A 65-residue minibinder and its variants against an elicitin

The starting design was a three-helix minibinder directed at an elicitin from the Peronosporaceae. All structures and binding outcomes described here were predicted by computation, and none was measured.

Target sequence: MKTFAYAAAAAVACLATQTAAYDETTVCPSSETAKLLALAADPYLSSCQTASGYTFVPPSAYPTEAQVLLMCLTSDCYSLISDLLALDPSDCVIDFGTVKINVLELADSFLPNCTALGFSA

Starting design: SKYKKEFDELKRLAALIKDEDIRLSVLKILDRLERLVDENGDWSDAELKSIFAFFLNFIMQEINQ

Predicted complex (target, then binder):
């Protein structure tokens, strides 16, 4: 049951059927963007961004599979994602111009992505 | 600190944010970030300049509400 949360894209049985999915359209209020500003002051941010090559603040894309792999190898990335989840991000998208990012989705998907890549969470 | 001018300017602009909760939060975050940067030399110039640009863009949007 707990291991099933990662398989969001695996089951396409009916057009109208949804598994647990994140909101990809509702734009977050500016208070949600302020949570990313707070992450800029997180002591684990610089090391995680350097180790993975992924930029969290501000992001220009969701992380690639290679970037996720590098995050899964990096203890500071686990700490950073834990701190991001502790900010209690809402299920909505922040529009960065080039991309819309659901920060809750980004943070929630980390551990399942690592498990899928063969790392123990 | 090496980035004192940048932090001072961002704080000056953040003080103009109309929403009190957002204004106080941004000012607290800027003080915390400045302390981390001063205490920990691991931040690259490119990283910090990207972060400063993100703060500036957010602050200017909040001022212009």

The binder lay with its second and third helices against a mostly helical face of the target. From helix 2, Ile29 rested on target Leu37 and Ala38, while Arg32, Leu33 and Leu36 gathered around target Ala41, with Arg32 also hydrogen bonding to its backbone. Trp43, in the following loop, leaned on target Ser46.

Along binder helix 3, Ile51 met target Ala40, Phe55 covered target Leu37 and Ala40, and Phe58 lay against target Ser30, Thr33 and Leu37. Binder Phe54 sat among target Thr33, Leu36, Leu37, Val57, Pro58 and Phe96. Hydrogen bonds flanked this nonpolar strip, from binder Glu47 to target Ser46 and Gln49 at one end and from binder Glu62 to target Ser30 at the other. Each trial was made from, and compared with, the best design up to that point, called the parent.

Trial 1. Carrying E47R and F58N, the binder was predicted to attach to the target far less firmly, and the parent was kept. The variant could not be placed reliably on the target. Arginine reversed the charge of the residue that had hydrogen bonded to target Ser46 and Gln49, and asparagine put a small amide where a ring had covered target Ser30, Thr33 and Leu37. Either helix 3 mutation could have been responsible.

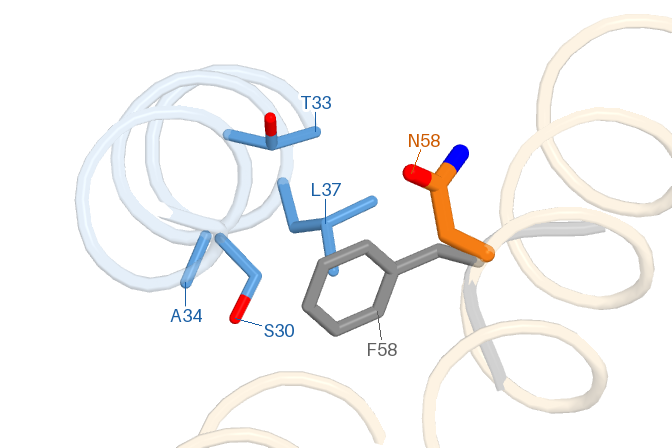
F58N laid onto the parent's pose near target Ser30, Thr33, Ala34 and Leu37, with the old side chain gray, the new one orange and target residues blue. Throughout, dashed lines are the polar contacts of just the one model drawn; only those that persist from model to model count as bonds in the text.

Trial 2. Against the target, F58Q made for a far worse predicted binder and was discarded. No dependable binding arrangement emerged, even with binder Glu47 intact. A flexible, polar glutamine was probably a poor substitute for the flat phenyl ring that had lain against target Ser30, Thr33 and Leu37.

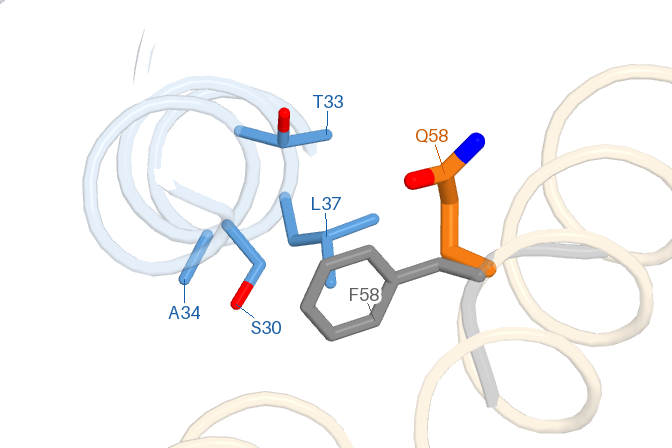
F58Q laid onto the parent's pose, with target Ser30, Thr33, Ala34 and Leu37.

Trial 3. F55K in the binder greatly weakened predicted binding, and the parent stood. Phe55 of helix 3 had covered target Leu37 and Ala40, whereas the lysine variant had no well-defined position on the target. Neither of those target side chains can compensate a charge, so burying lysine against them would likely have been costly.

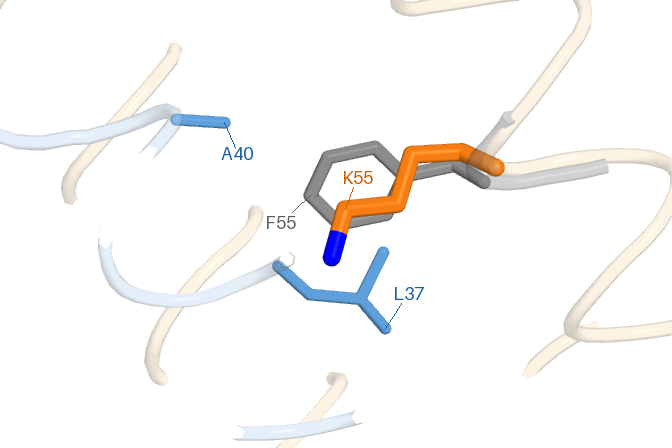
F55K superimposed on the parent's pose beside target Leu37 and Ala40.

Trial 4. Variant F55N was predicted to be strongly affinity-lowering and was not retained. Again the complex was too uncertain for new contacts to be assigned. Because asparagine is neutral, charge alone could not account for both results at this position. The likelier common cause was loss of a large hydrophobic surface over target Leu37 and Ala40.

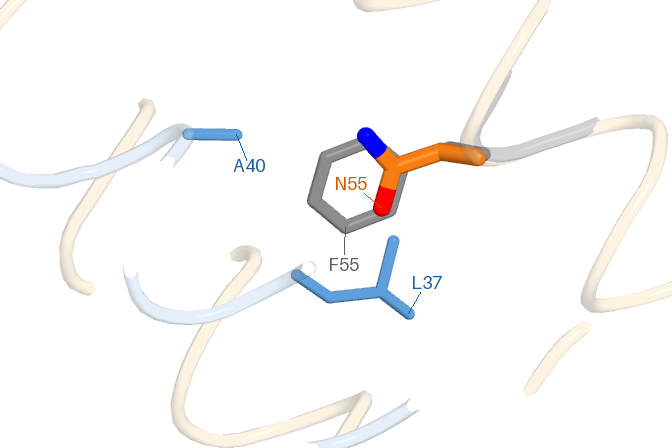
F55N with target Leu37 and Ala40.

Trial 5. F58M, when placed in the parent, shifted predicted binding sharply for the worse and was dropped. Methionine kept the position hydrophobic, yet the variant found no convincing fit on the target. This suggested that the patch formed by target Ser30, Thr33 and Leu37 was sensitive to shape or rigidity as well as to nonpolar character.

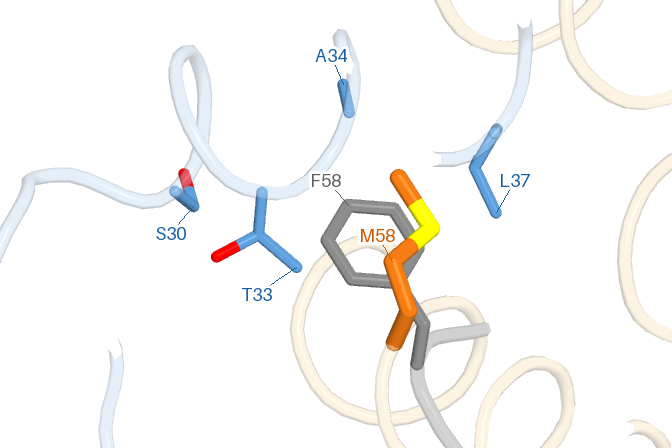
F58M with target Ser30, Thr33, Ala34 and Leu37.

Trial 6. Carrying W43H, the binder was expected to attach far more firmly, and this variant became the parent. In the loop between helices 2 and 3, histidine leaned on target Ser46 just as tryptophan had, so the contacts did not explain the size of the gain. A smaller, more polar ring may have been easier to accommodate at this polar edge of the interface.

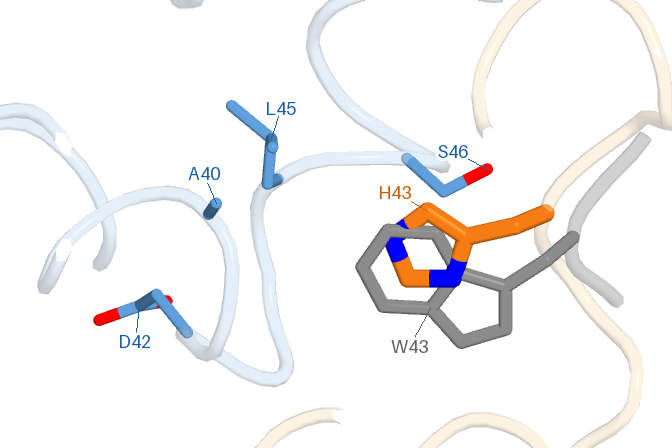
W43H with target Ala40, Asp42, Leu45 and Ser46.

Trial 7. V26I made for a better predicted binder and was carried forward with W43H. Val26, on helix 2, had only grazed target Leu37, and isoleucine brushed both Leu37 and Ala34. Binder Phe58 meanwhile gave up a contact with target Ala34. The added methyl group may have filled a little space at the rim of the hydrophobic patch, although such light contacts were thin evidence.

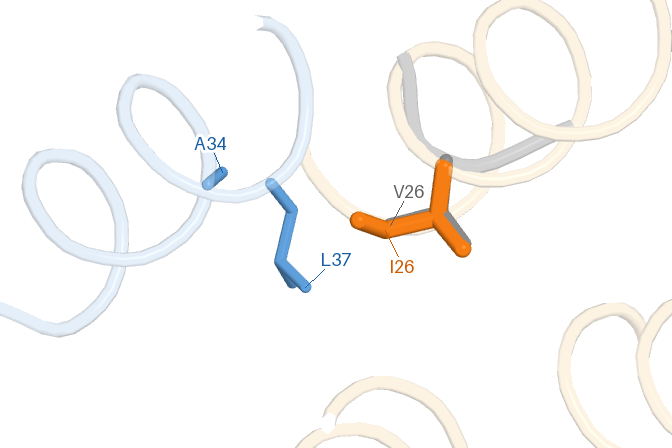
V26I with target Ala34 and Leu37.

Trial 8. L33P and F58W in the binder greatly weakened predicted binding, and neither was kept. No trustworthy placement on the target was obtained. Proline removed the leucine that had met target Ala41 and, lacking a backbone amide hydrogen, may have distorted helix 2. Tryptophan may have been too bulky for the site on target Ser30, Thr33 and Leu37. The two effects could not be separated.

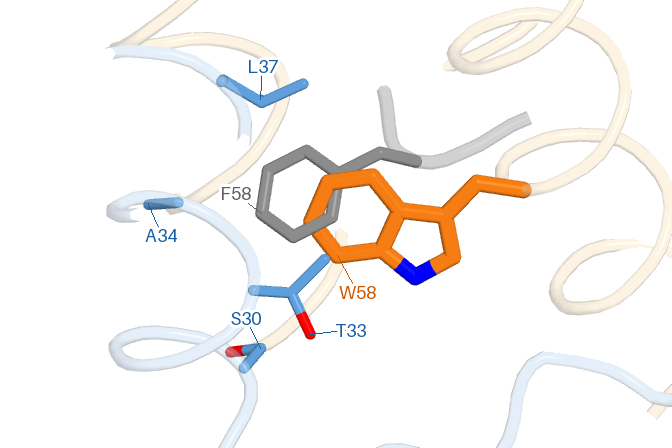
F58W with target Ser30, Thr33, Ala34 and Leu37.

Trial 9. The variant with K28D and N40T was computed to be affinity-enhancing, and both mutations passed into the parent. Neither helix 2 position made a persistent contact with the target before or after the change, so the interface offered no explanation. An effect on the binder's overall charge or local conformation was possible, and neither mutation could be credited alone.

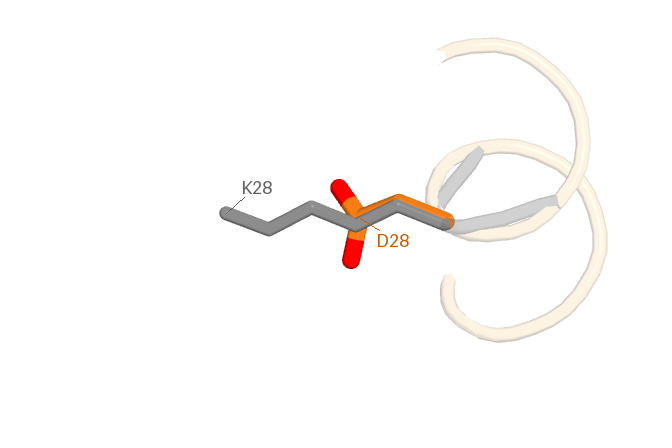
K28D, with no target residue close enough to be drawn.

Trial 10. I29L, when placed in the parent, shifted modelled binding unfavorably, so isoleucine stayed. Both side chains reached from helix 2 to target Leu37 and Ala38, and no change of partners accounted for the loss. As the two residues differ only in where they branch, isoleucine may simply have matched this surface more closely.

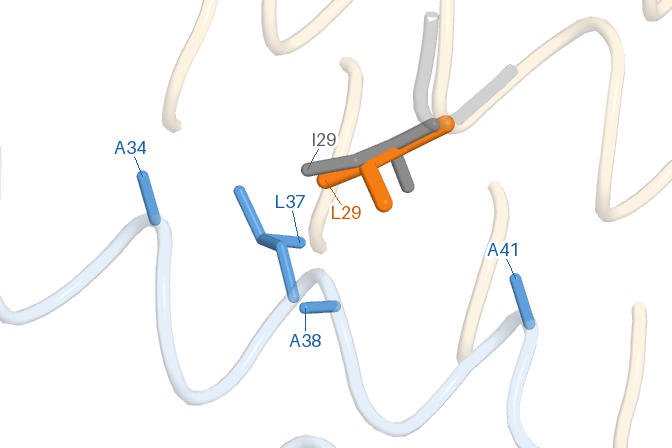
I29L with target Ala34, Leu37, Ala38 and Ala41.

Trial 11. Carrying L33R and E47K, the binder was predicted to attach far less firmly, and the parent was retained. Leu33 had rested on target Ala40 and Ala41; arginine kept the Ala41 contact and hydrogen bonded to the Ala40 backbone. Lys47 lost the glutamate's hydrogen bonds to target Ser46 and Gln49 and only skimmed target Thr50. Target Ser46 also lost its backbone hydrogen bond with binder Asp42 and its contact with binder His43, while binder Ile51 came away from target Ala40. This end of the interface appeared to have loosened despite the new hydrogen bond, though each mutation's share was unknown.

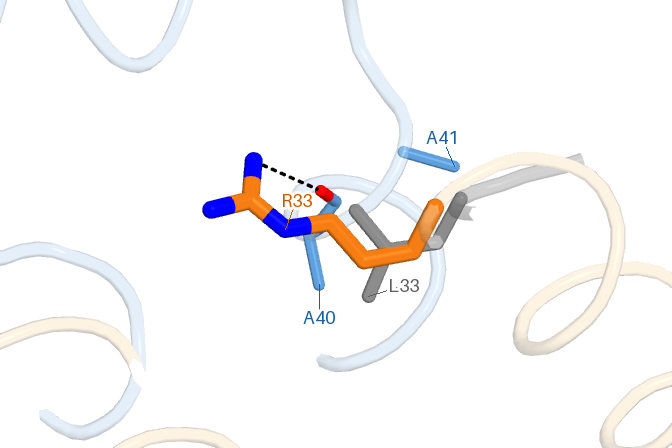
L33R with target Ala40 and Ala41.

Trial 12. Against the target, L33A made for a far worse predicted binder and was set aside. Leucine had spanned target Ala40 and Ala41, and with alanine in its place the binder had no reliable docked position. Since those target side chains are so short, the binder probably had to supply the bulk that closed the gap. Alanine suits helices, which made lost packing a likelier cause than a broken helix.

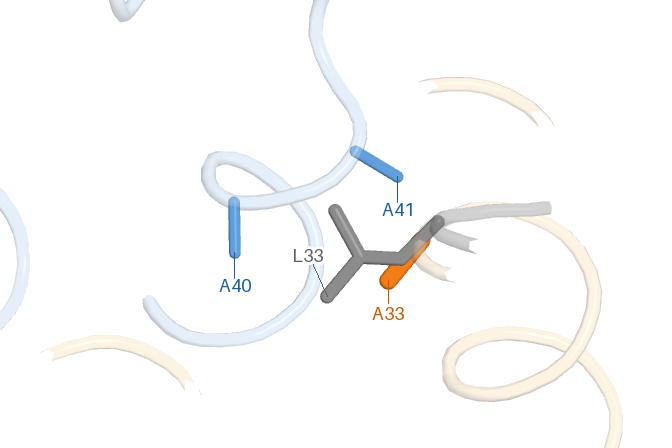
L33A laid onto the parent's pose beside target Ala40 and Ala41.

Trial 13. F58L in the binder weakened predicted binding and was not adopted. Leucine still met target Ser30 and Thr33 but touched Ala34 in place of Leu37. Binder Ile29, Glu47 and Phe55 lost their packing against target Leu37, Ser46 and Ala40, respectively. In exchange, binder His43 hydrogen bonded to the target Ala40 backbone and touched target Leu45, and binder Glu62 settled against target Ser30. These peripheral gains apparently did not make up for the phenyl ring's fit over target Leu37.

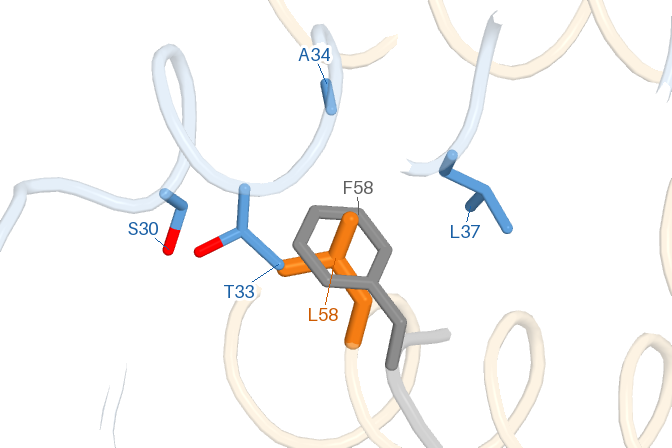
F58L with target Ser30, Thr33, Ala34 and Leu37.

Trial 14. Variant L36K was predicted to be roughly affinity-preserving, and the parent stayed as it was. Binder Leu36, on helix 2, had lain against target Ala41 and Pro43. Lysine ran along target Ala41 and Asp42 and hydrogen bonded to the backbone of target Ala40 and Asp42, while binder His43 lost touch with target Ser46. The new polar interactions may have about offset the packing that was given up.

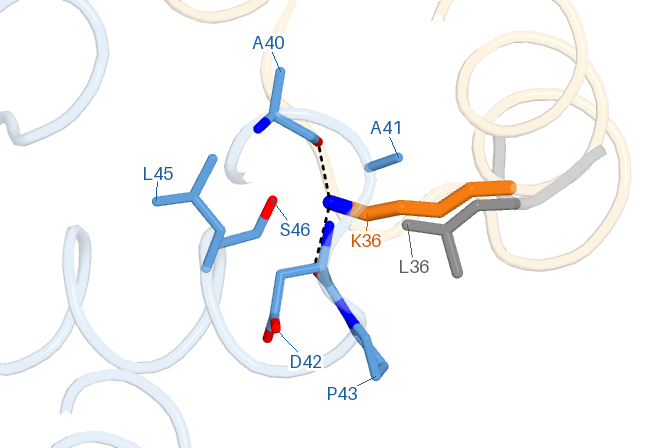
L36K with target Ala40, Ala41, Asp42, Pro43, Leu45 and Ser46.

Trial 15. E62R, when placed in the parent, shifted predicted binding very unfavorably and was rejected. Near the end of helix 3, glutamate had hydrogen bonded to target Ser30, whereas arginine merely lay against it. A carboxylate can accept a hydrogen bond from serine, while the arginine side chain is a donor. Loss of that bond, the reversal of charge, or both probably lay behind the result.

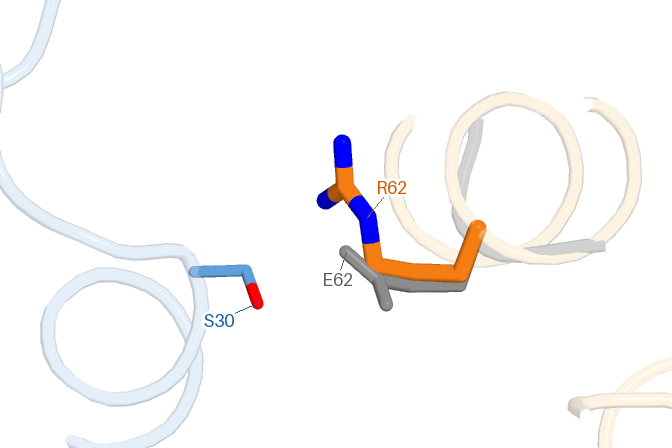
E62R with target Ser30.

Trial 16. Carrying E6K, the binder was expected to attach with about equal firmness, and the mutation was not taken forward. Neither glutamate nor lysine at this helix 1 position had any lasting contact with the target, which was probably why a charge reversal was tolerated here.

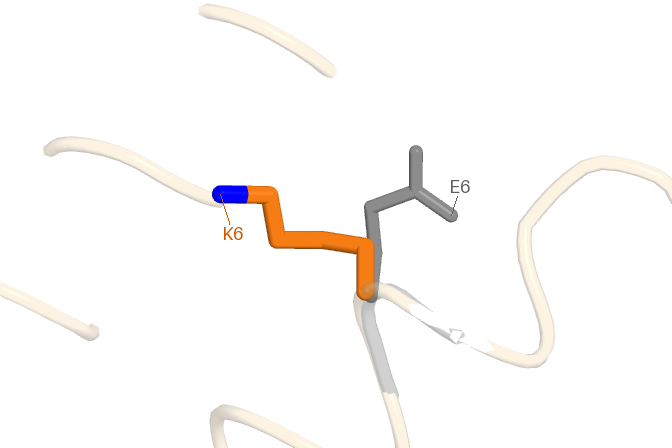
E6K, with no target residue near enough to be shown.

Trial 17. Together, L36H and F54L made for a far worse predicted binder, and the parent was kept. Binder His36 retained target Ala41 but not Pro43. Binder Leu54 still reached target Leu37, Pro58 and Phe96, but no longer target Thr33, Leu36 or Val57. Elsewhere, binder Ile29 left target Leu37, binder His43 traded target Ser46 for a hydrogen bond to the target Ala40 backbone, and binder Asp42 exchanged its backbone hydrogen bond to target Ser46 for a side-chain one. Incomplete filling of the hydrophobic pocket was a plausible cause, but neither mutation was tested alone.

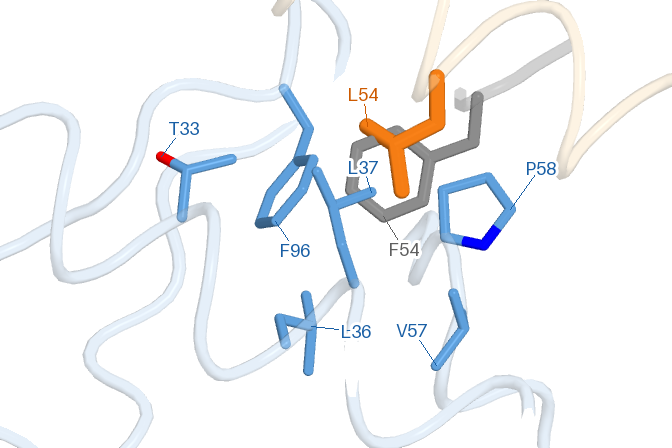
F54L with target Thr33, Leu36, Leu37, Val57, Pro58 and Phe96.

Trial 18. A53D in the binder left predicted binding about as it was and was not carried forward. Although next to Phe54 on helix 3, neither alanine nor aspartate engaged the target consistently, so the new charge presumably stayed clear of the nonpolar patch. Binder His43 lost its contact with target Ser46 without evident cost.

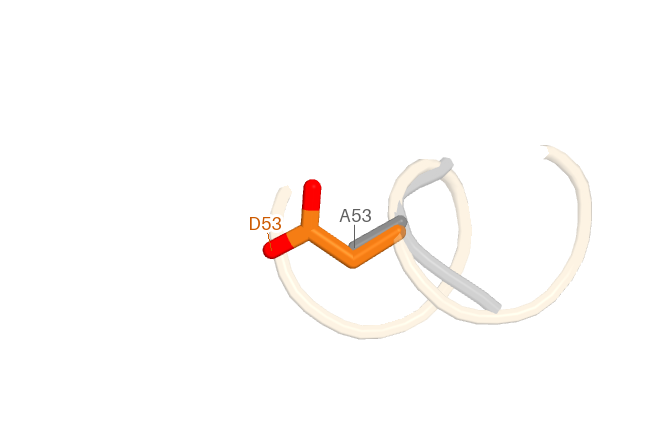
A53D, with no target residue close enough to be drawn.

The best design overall carried V26I, K28D, N40T and W43H. It was predicted to bind far better than the starting design, and its interface was modelled with confidence.

Final design: SKYKKEFDELKRLAALIKDEDIRLSILDILDRLERLVDETGDHSDAELKSIFAFFLNFIMQEINQ

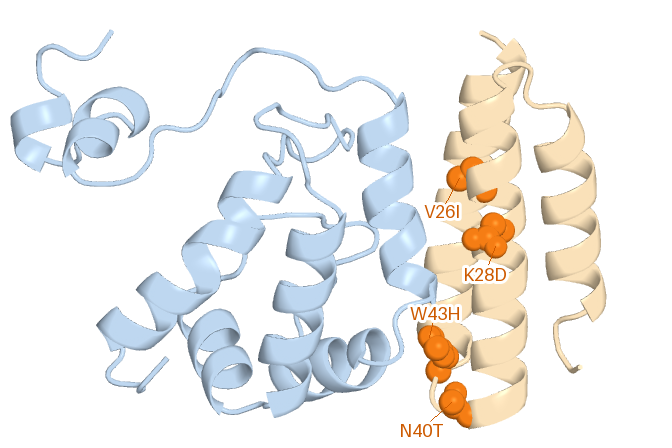
The whole final complex, with the target pale blue, the binder pale orange and the side chains that differ from the start as orange spheres.

The predictions favored a closely fitted hydrophobic surface over target Thr33, Leu37, Ala40 and Ala41. On binder helix 3 this meant phenylalanine at position 58, where even methionine and leucine fell short, and at position 55, where polar replacements fared far worse. Phe54, in the pocket reaching target Val57, Pro58 and Phe96, also appeared worth keeping, though it was changed only in a pair. On helix 2 they favored the bulk of leucine at position 33 and isoleucine at positions 26 and 29.

At the edges, the predictions favored binder Glu62 as a hydrogen-bond partner for target Ser30, and histidine over tryptophan at binder position 43. Binder Glu47, facing target Ser46 and Gln49, had less direct support because it was never mutated alone. Binder Asp28 and Thr40 helped as a pair for reasons the contacts did not reveal, and lysine at binder position 6 or 36 or aspartate at 53 was tolerated. The changes to avoid, by these predictions, were shrinking or reshaping the central hydrophobic side chains, placing polar groups among them, and reversing the charge of the flanking glutamates.